A histidine sits midway along a helix crowded with charged side chains, between glutamates on one side and arginines on the other. That helix formed most of the binding site on this target, an RNA polymerase sigma-70 region 4 domain-containing protein from Eubacteriales.

Target sequence: MKRSTIKKAMENLRAARTQVDSIERSIQNIHSGYAKDSVKASSPNFPYTEHTVVVEGYTEGEHQRALADLEIKREHWMHQVRIAERVLNRVEPEMQDILRRYYENGQTMEEIGEALGYTKGRISQKIKVFFSESKD

The starting design was a 94-residue minibinder: DIDELYLIILIQLLKIYKKKAKKYKKNKKDDDDADEILNDYIGFIETLQKGREKGQDPKDVVKKRQEKAKDDPAFQKMFQEISKESPLFKKLAQ

This is the structural model for those sequences.
Amino acid sequence: MKRSTIKKAMENLRAARTQVDSIERSIQNIHSGYAKDSVKASSPNFPYTEHTVVVEGYTEGEHQRALADLEIKREHWMHQVRIAERVLNRVEPEMQDILRRYYENGQTMEEIGEALGYTKGRISQKIKVFFSESKD
Amino acid sequence: DIDELYLIILIQLLKIYKKKAKKYKKNKKDDDDADEILNDYIGFIETLQKGREKGQDPKDVVKKRQEKAKDDPAFQKMFQEISKESPLFKKLAQ
């Protein structure tokens, strides 16, 4: 596995999880027929109960197209998540905690340092050394 | 319709990818080799999706990628596996 792929997957981990969750919700709304009775103009920021109203109004081709587009996007982000999780599961517990706090949970290095008893600079150094050592 | 052809192929490729990923997890082939094989599948799916977004002929997209990877045994094996599972893809690649 390429080192640049690992670093990119870790950097994208939180965004990838958010995208997977959003996409899975959109797929679920298409399947549920949950928005059948909704006839309003759609808003992209809603949970898409109204957007999935057309699930029962979709032609089969339109339904398949919507699902395929979402499934392709989901697998792209899921692949990034799988790479990051594999890396995380192979590292020692302290480093895993730091990486999850920083890349998955969006904590600042300062917040991580306060929680774990390190300075912000020490946390930064540990992360930099980690990616340097994975370069083999 | 070119777009419909892309969608049918992409759905079939996704199905093949998911089956392979499940098999690797079950057999504990969850190592760097398994990741590279799955990454090749995702990369090929994305190549086709980009061609679809650009309105390119799927035959041309497949042939270009196949020629680019002619000296890549892993890609050729993946290509053969896809052709075996998808008669439509096999026809497209001719």

Its first helix lay against the target's Arg65, Ala68, Ile72 and Glu75, while its second reached Met1, His76, Arg86 and that histidine, His79. Every structure and outcome here reflects a computer model's view of the interface, and none was measured in a lab.

## Variant 1: Y17D and E36K

This pair was predicted to diminish binding, and left no reliable pose. The binder's Tyr17 had rested on the target's Glu75 and hydrogen-bonded to Arg82, while binder Glu36 had touched Met1. An aspartate near Glu75 might be repelled, but either mutation could have been responsible.

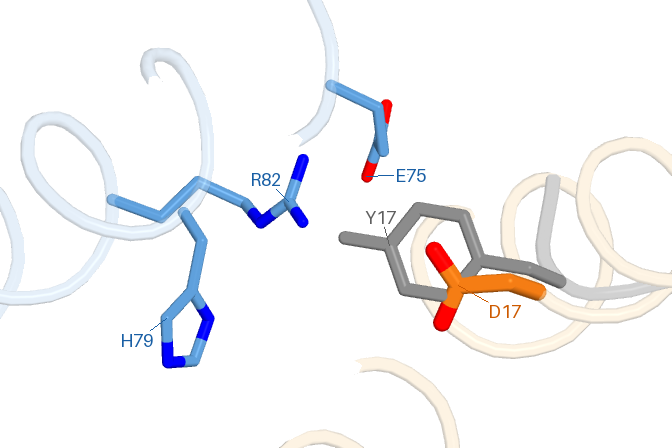
Y17D beside the target's Glu75, His79 and Arg82, with the old side chain gray, the new one orange and target residues blue. Only one of the repeated predictions is pictured each time, with dashes for its possible hydrogen bonds; the discussion ignores those that don't recur across predictions.

## Variant 2: K18R and I42L

Predicted binding got a boost, and both mutations were kept. Lys18 had formed a salt bridge with the target's Glu71; arginine bridged both Glu71 and Glu75 and reached Tyr48. On the second helix, Leu42 retained isoleucine's contacts with the target's Glu75 and His79 and added His76. Either could have helped.

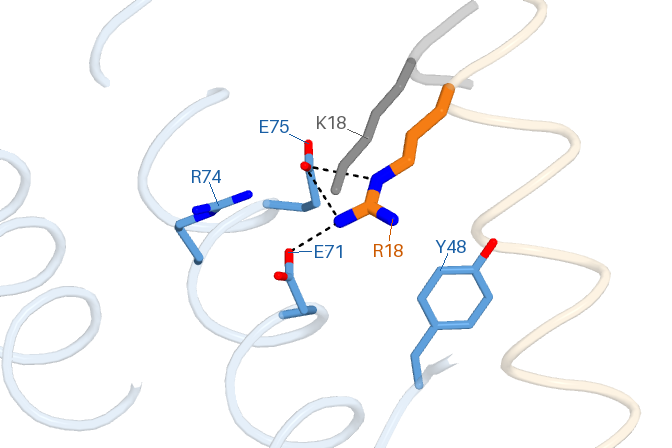
K18R with the target's Tyr48, Glu71, Arg74 and Glu75.

## Variant 3: K25R and E46L

These mutations were predicted to boost binding greatly, and joined the running best. Glu46 had only grazed the target's His76, whereas leucine settled against it, plausibly a better partner for the ring's flat face. Neither residue at binder position 25 made steady contact at this stage, though the credit could not be divided.

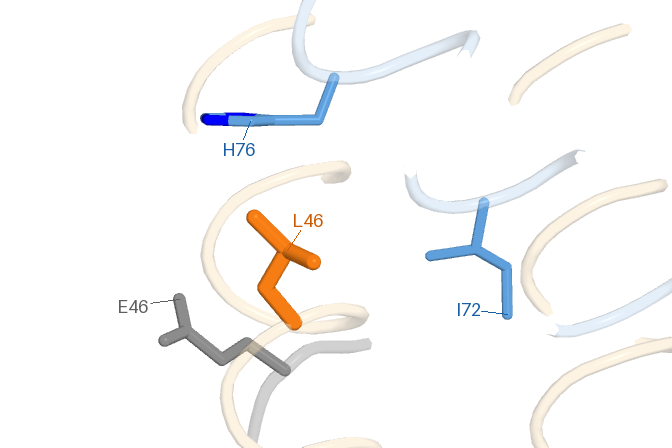
E46L near the target's Ile72 and His76.

## Variant 4: L42Y and L46K

Here predicted binding was sharply diminished, and no trustworthy pose emerged. Both leucines had leaned on the target's His76. A bulky ring at one position and a charge at the other may have spoiled that shared nonpolar patch.

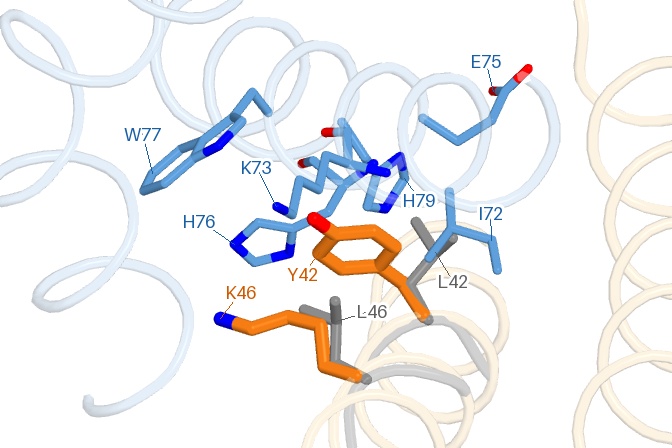
L42Y and L46K laid onto the earlier design's pose, near target residues including Glu75, His76 and His79.

## Variant 5: L42F

On its own, L42F was predicted to diminish binding severely. Leucine had spanned the target's Glu75, His76 and His79; phenylalanine kept the first two but traded His79 for Ile72. The larger ring apparently fitted less well, despite being hydrophobic too.

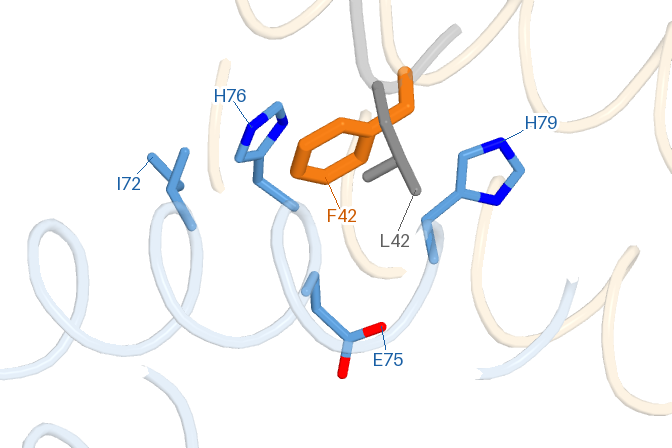
L42F among the target's Ile72, Glu75, His76 and His79.

## Variant 6: L10G and L42I

The model predicted diminished binding for this combination. Glycine gave up Leu10's hold on the target's Ile72, and Ile42 touched both target histidines but missed Glu75. Both removed packing, and glycine may also have loosened the first helix.

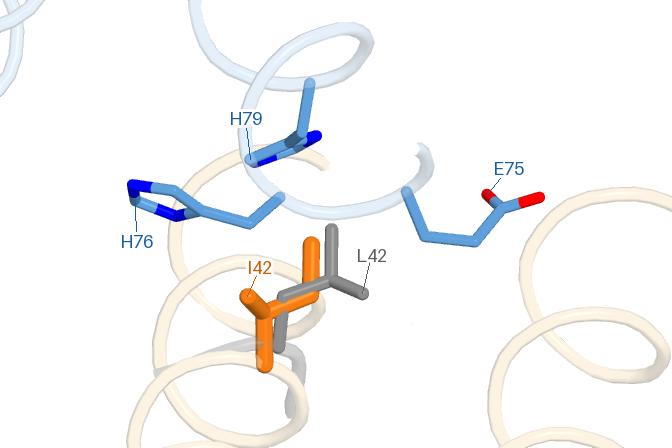
L42I beside the target's Glu75, His76 and His79.

## Variant 7: E36W

E36W was expected to diminish binding substantially. Glutamate had hydrogen-bonded to the target's Thr5 and the backbone of Lys2. Tryptophan still touched Met1 and Lys2 but made neither bond, suggesting that the target's N-terminus preferred a hydrogen-bond acceptor to bulk.

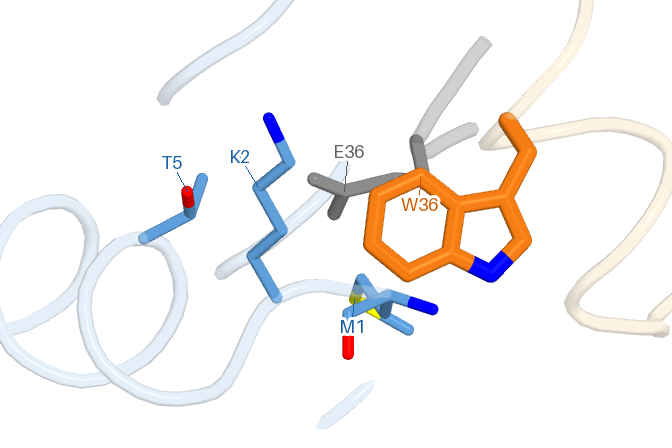
E36W against the target's Met1, Lys2 and Thr5.

## Variant 8: D35N and E36D

Together, these were predicted to diminish binding steeply, with no dependable pose. Asparagine removed the charge behind Asp35's salt bridge to the target's Arg86. Aspartate at binder position 36 kept its charge but may have been too short to reach the target's Lys2 and Thr5.

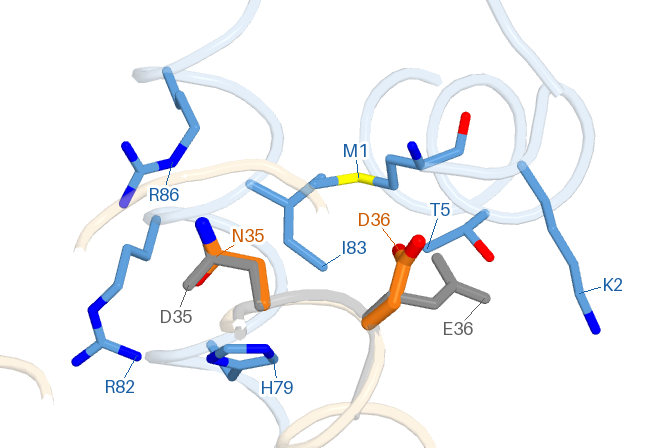
D35N and E36D laid onto the earlier design's pose, near target residues including Lys2, Thr5 and Arg86.

## Variant 9: Y41G and K77A

Predicted binding was heavily diminished. Neither binder position touched the target steadily before or after, so direct contacts offered no explanation. Glycine within the second helix may have weakened the fold; nearby, binder Asp35 lost its contact with the target's His79.

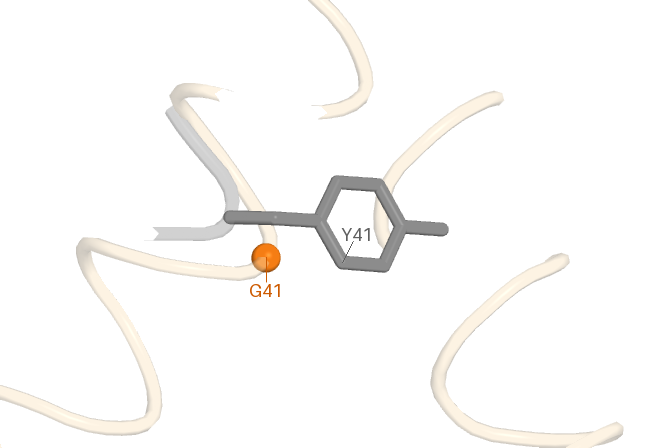
Y41G, with no target residue close enough to be drawn.

## Variant 10: G43N

G43N was predicted to boost binding and was carried forward. Glycine had made no steady contact, and asparagine only brushed the target's His76. So faint a touch hardly explained the gain; replacing a flexible glycine may have steadied the second helix.

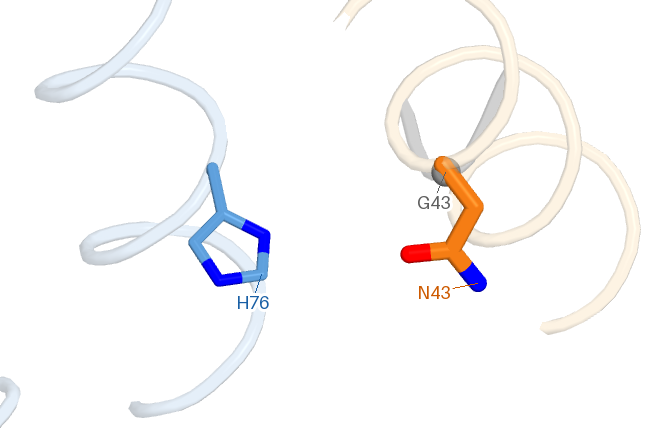
G43N next to the target's His76.

## Variant 11: D30E

This mutation left predicted binding essentially unchanged, and the running best stood. In the binder's loop, glutamate preserved aspartate's backbone hydrogen bond with the target's Arg86 but dropped the salt bridge, which therefore seemed dispensable.

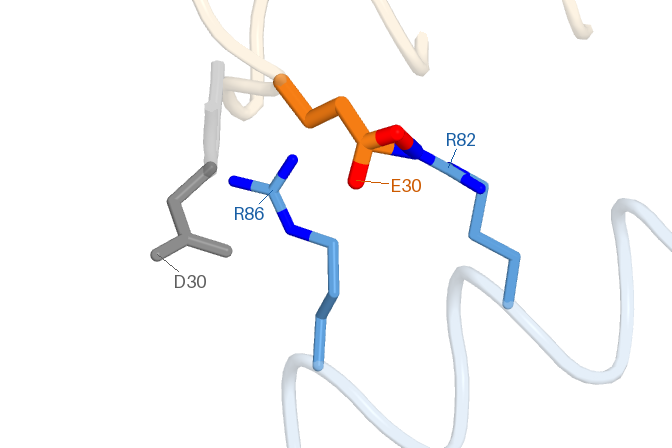
D30E near the target's Arg82 and Arg86, with the old binder laid onto the new pose.

## Variant 12: L42N

Asparagine here was predicted to diminish binding drastically. Of leucine's three target partners, it held His79 and lost Glu75 and His76. Although similar in shape, a polar amide was apparently a poor substitute for a hydrocarbon.

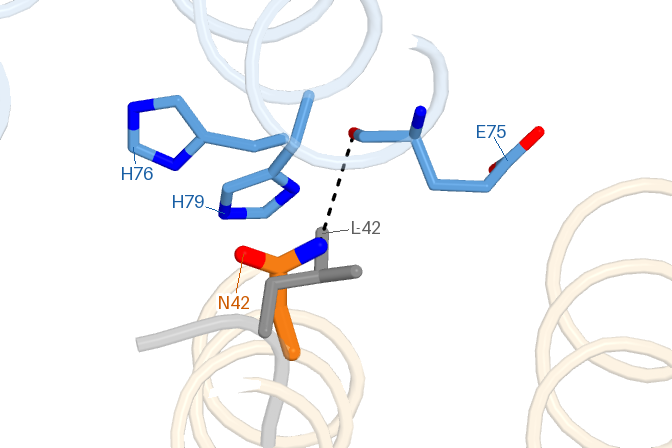
L42N with the target's Glu75, His76 and His79.

## Variant 13: I11V and L42F

The pair greatly diminished predicted binding, and the pose became uncertain. Valine shortened the side chain that had covered the target's Ala68. Since L42F had already fared badly alone, little could be concluded about I11V.

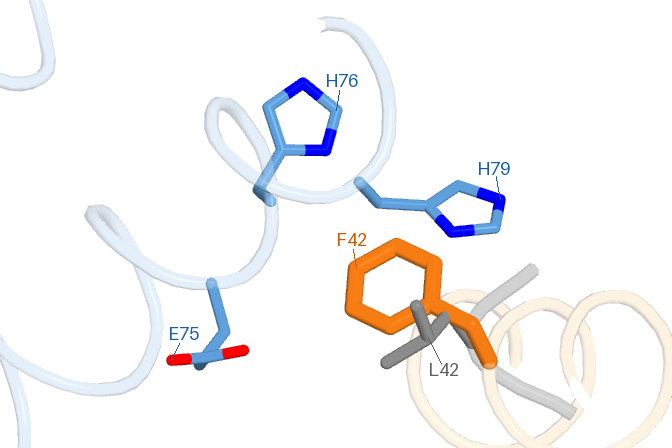
L42F near the target's Glu75, His76 and His79.

## Variant 14: D35N and L46I

Binding was predicted to diminish markedly, with no convincing pose. Asp35 had touched the target's Met1, His79 and Arg82 while pairing with Arg86, and Leu46 had covered His76. The lost charge was a plausible cause, but isoleucine's different branching could also have mattered.

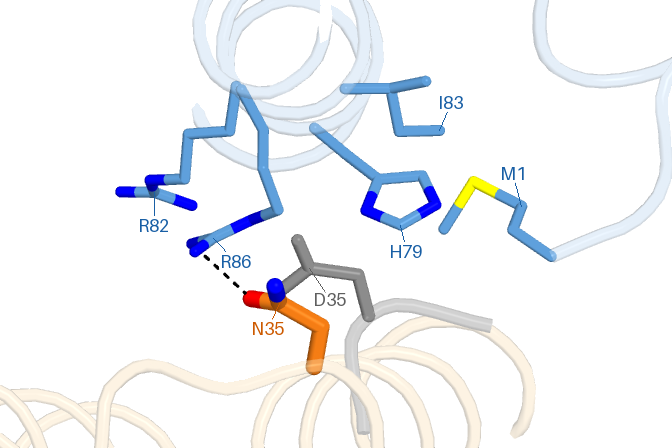
D35N among the target's Met1, His79, Arg82, Ile83 and Arg86.

## Variant 15: D30V and L46F

This variant was predicted to diminish binding by a wide margin. Valine surrendered both of Asp30's polar contacts with the target's Arg86. Phenylalanine left Leu46's partner, target His76, and merely skimmed Ile72 and Glu75, perhaps because the ring could not fit where leucine had.

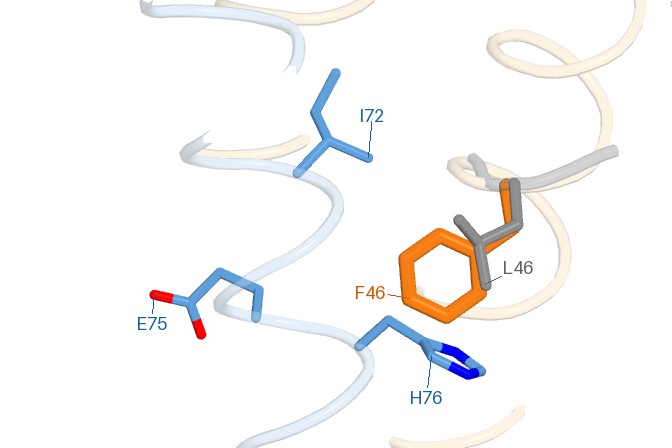
L46F near the target's Ile72, Glu75 and His76.

## Variant 16: L7N and D31Q

A boost in binding was predicted, and both mutations entered the running best. Asn7 lay against the target's Arg65, as leucine had. Asp31 had scarcely reached the target's Arg86, whereas glutamine hydrogen-bonded to Arg82. That bond may have helped, though it was not tested separately. Binder Asp30 lost its bonds to Arg86, so these were evidently not essential.

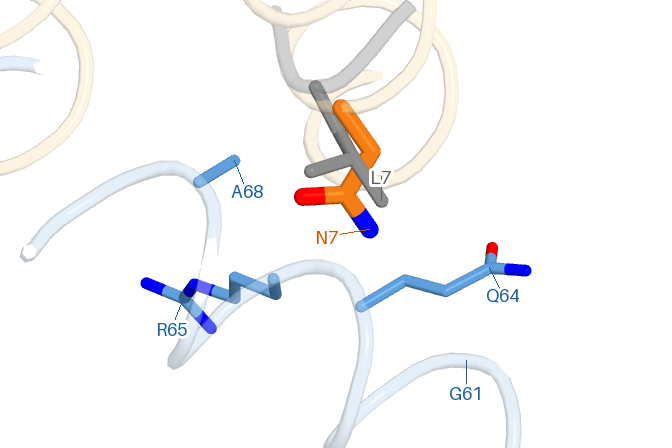
L7N beside the target's Gly61, Gln64, Arg65 and Ala68.

## Variant 17: R25Y

R25Y was predicted to diminish binding strongly. By now, binder Arg25 hydrogen-bonded to the target's His79 and lay against Arg82 despite their like charges. Tyrosine kept the Arg82 contact but lost the hydrogen bond, and binder Gln31's bond to Arg82 vanished too. Those polar links seemed to outweigh any repulsion.

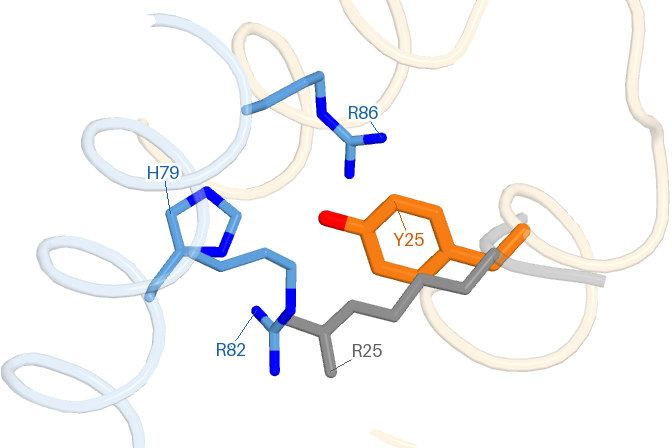
R25Y with the target's His79, Arg82 and Arg86.

## What the target wants

The best design overall was variant 16, carrying L7N, K18R, K25R, D31Q, I42L, G43N and E46L. It had a confidently modelled interface and was predicted to bind far better than the start.

Final sequence: DIDELYNIILIQLLKIYRKKAKKYRKNKKDQDDADEILNDYLNFILTLQKGREKGQDPKDVVKKRQEKAKDDPAFQKMFQEISKESPLFKKLAQ

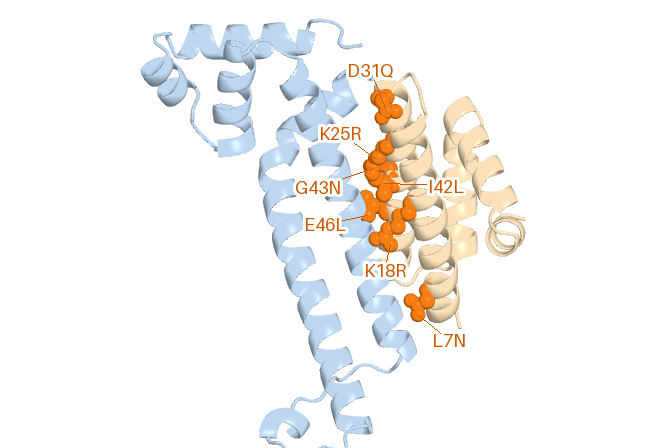
The final complex, with the target pale blue, the binder pale orange and side chains that differ from the start as orange spheres.

At the center, the predictions favored leucine at binder position 42, spanning the target's Glu75, His76 and His79, with Leu46 beside it on His76. The evidence was firmest at 42, where phenylalanine and asparagine each did much worse alone; position 46 only ever changed alongside another. The binder's Leu10, Ile11 and Leu14 extended the nonpolar surface over the target's Ala68 and Ile72.

Around that core, the favored design matched the target's polar groups. Binder Arg18 faced Glu71 and Glu75, binder Asp32 and Asp35 faced the cluster of Arg82, Arg86 and Arg90, and binder Gln31 reached Arg82. Single mutations supported Arg25, which bonded to the target's His79, and Glu36, which bonded to its Thr5.

The predictions argued against the aromatic rings tried at binder positions 25, 36, 42 and 46, against polar replacements for the central leucines and, more tentatively, against neutralizing Asp35 or placing glycine within the interface helices.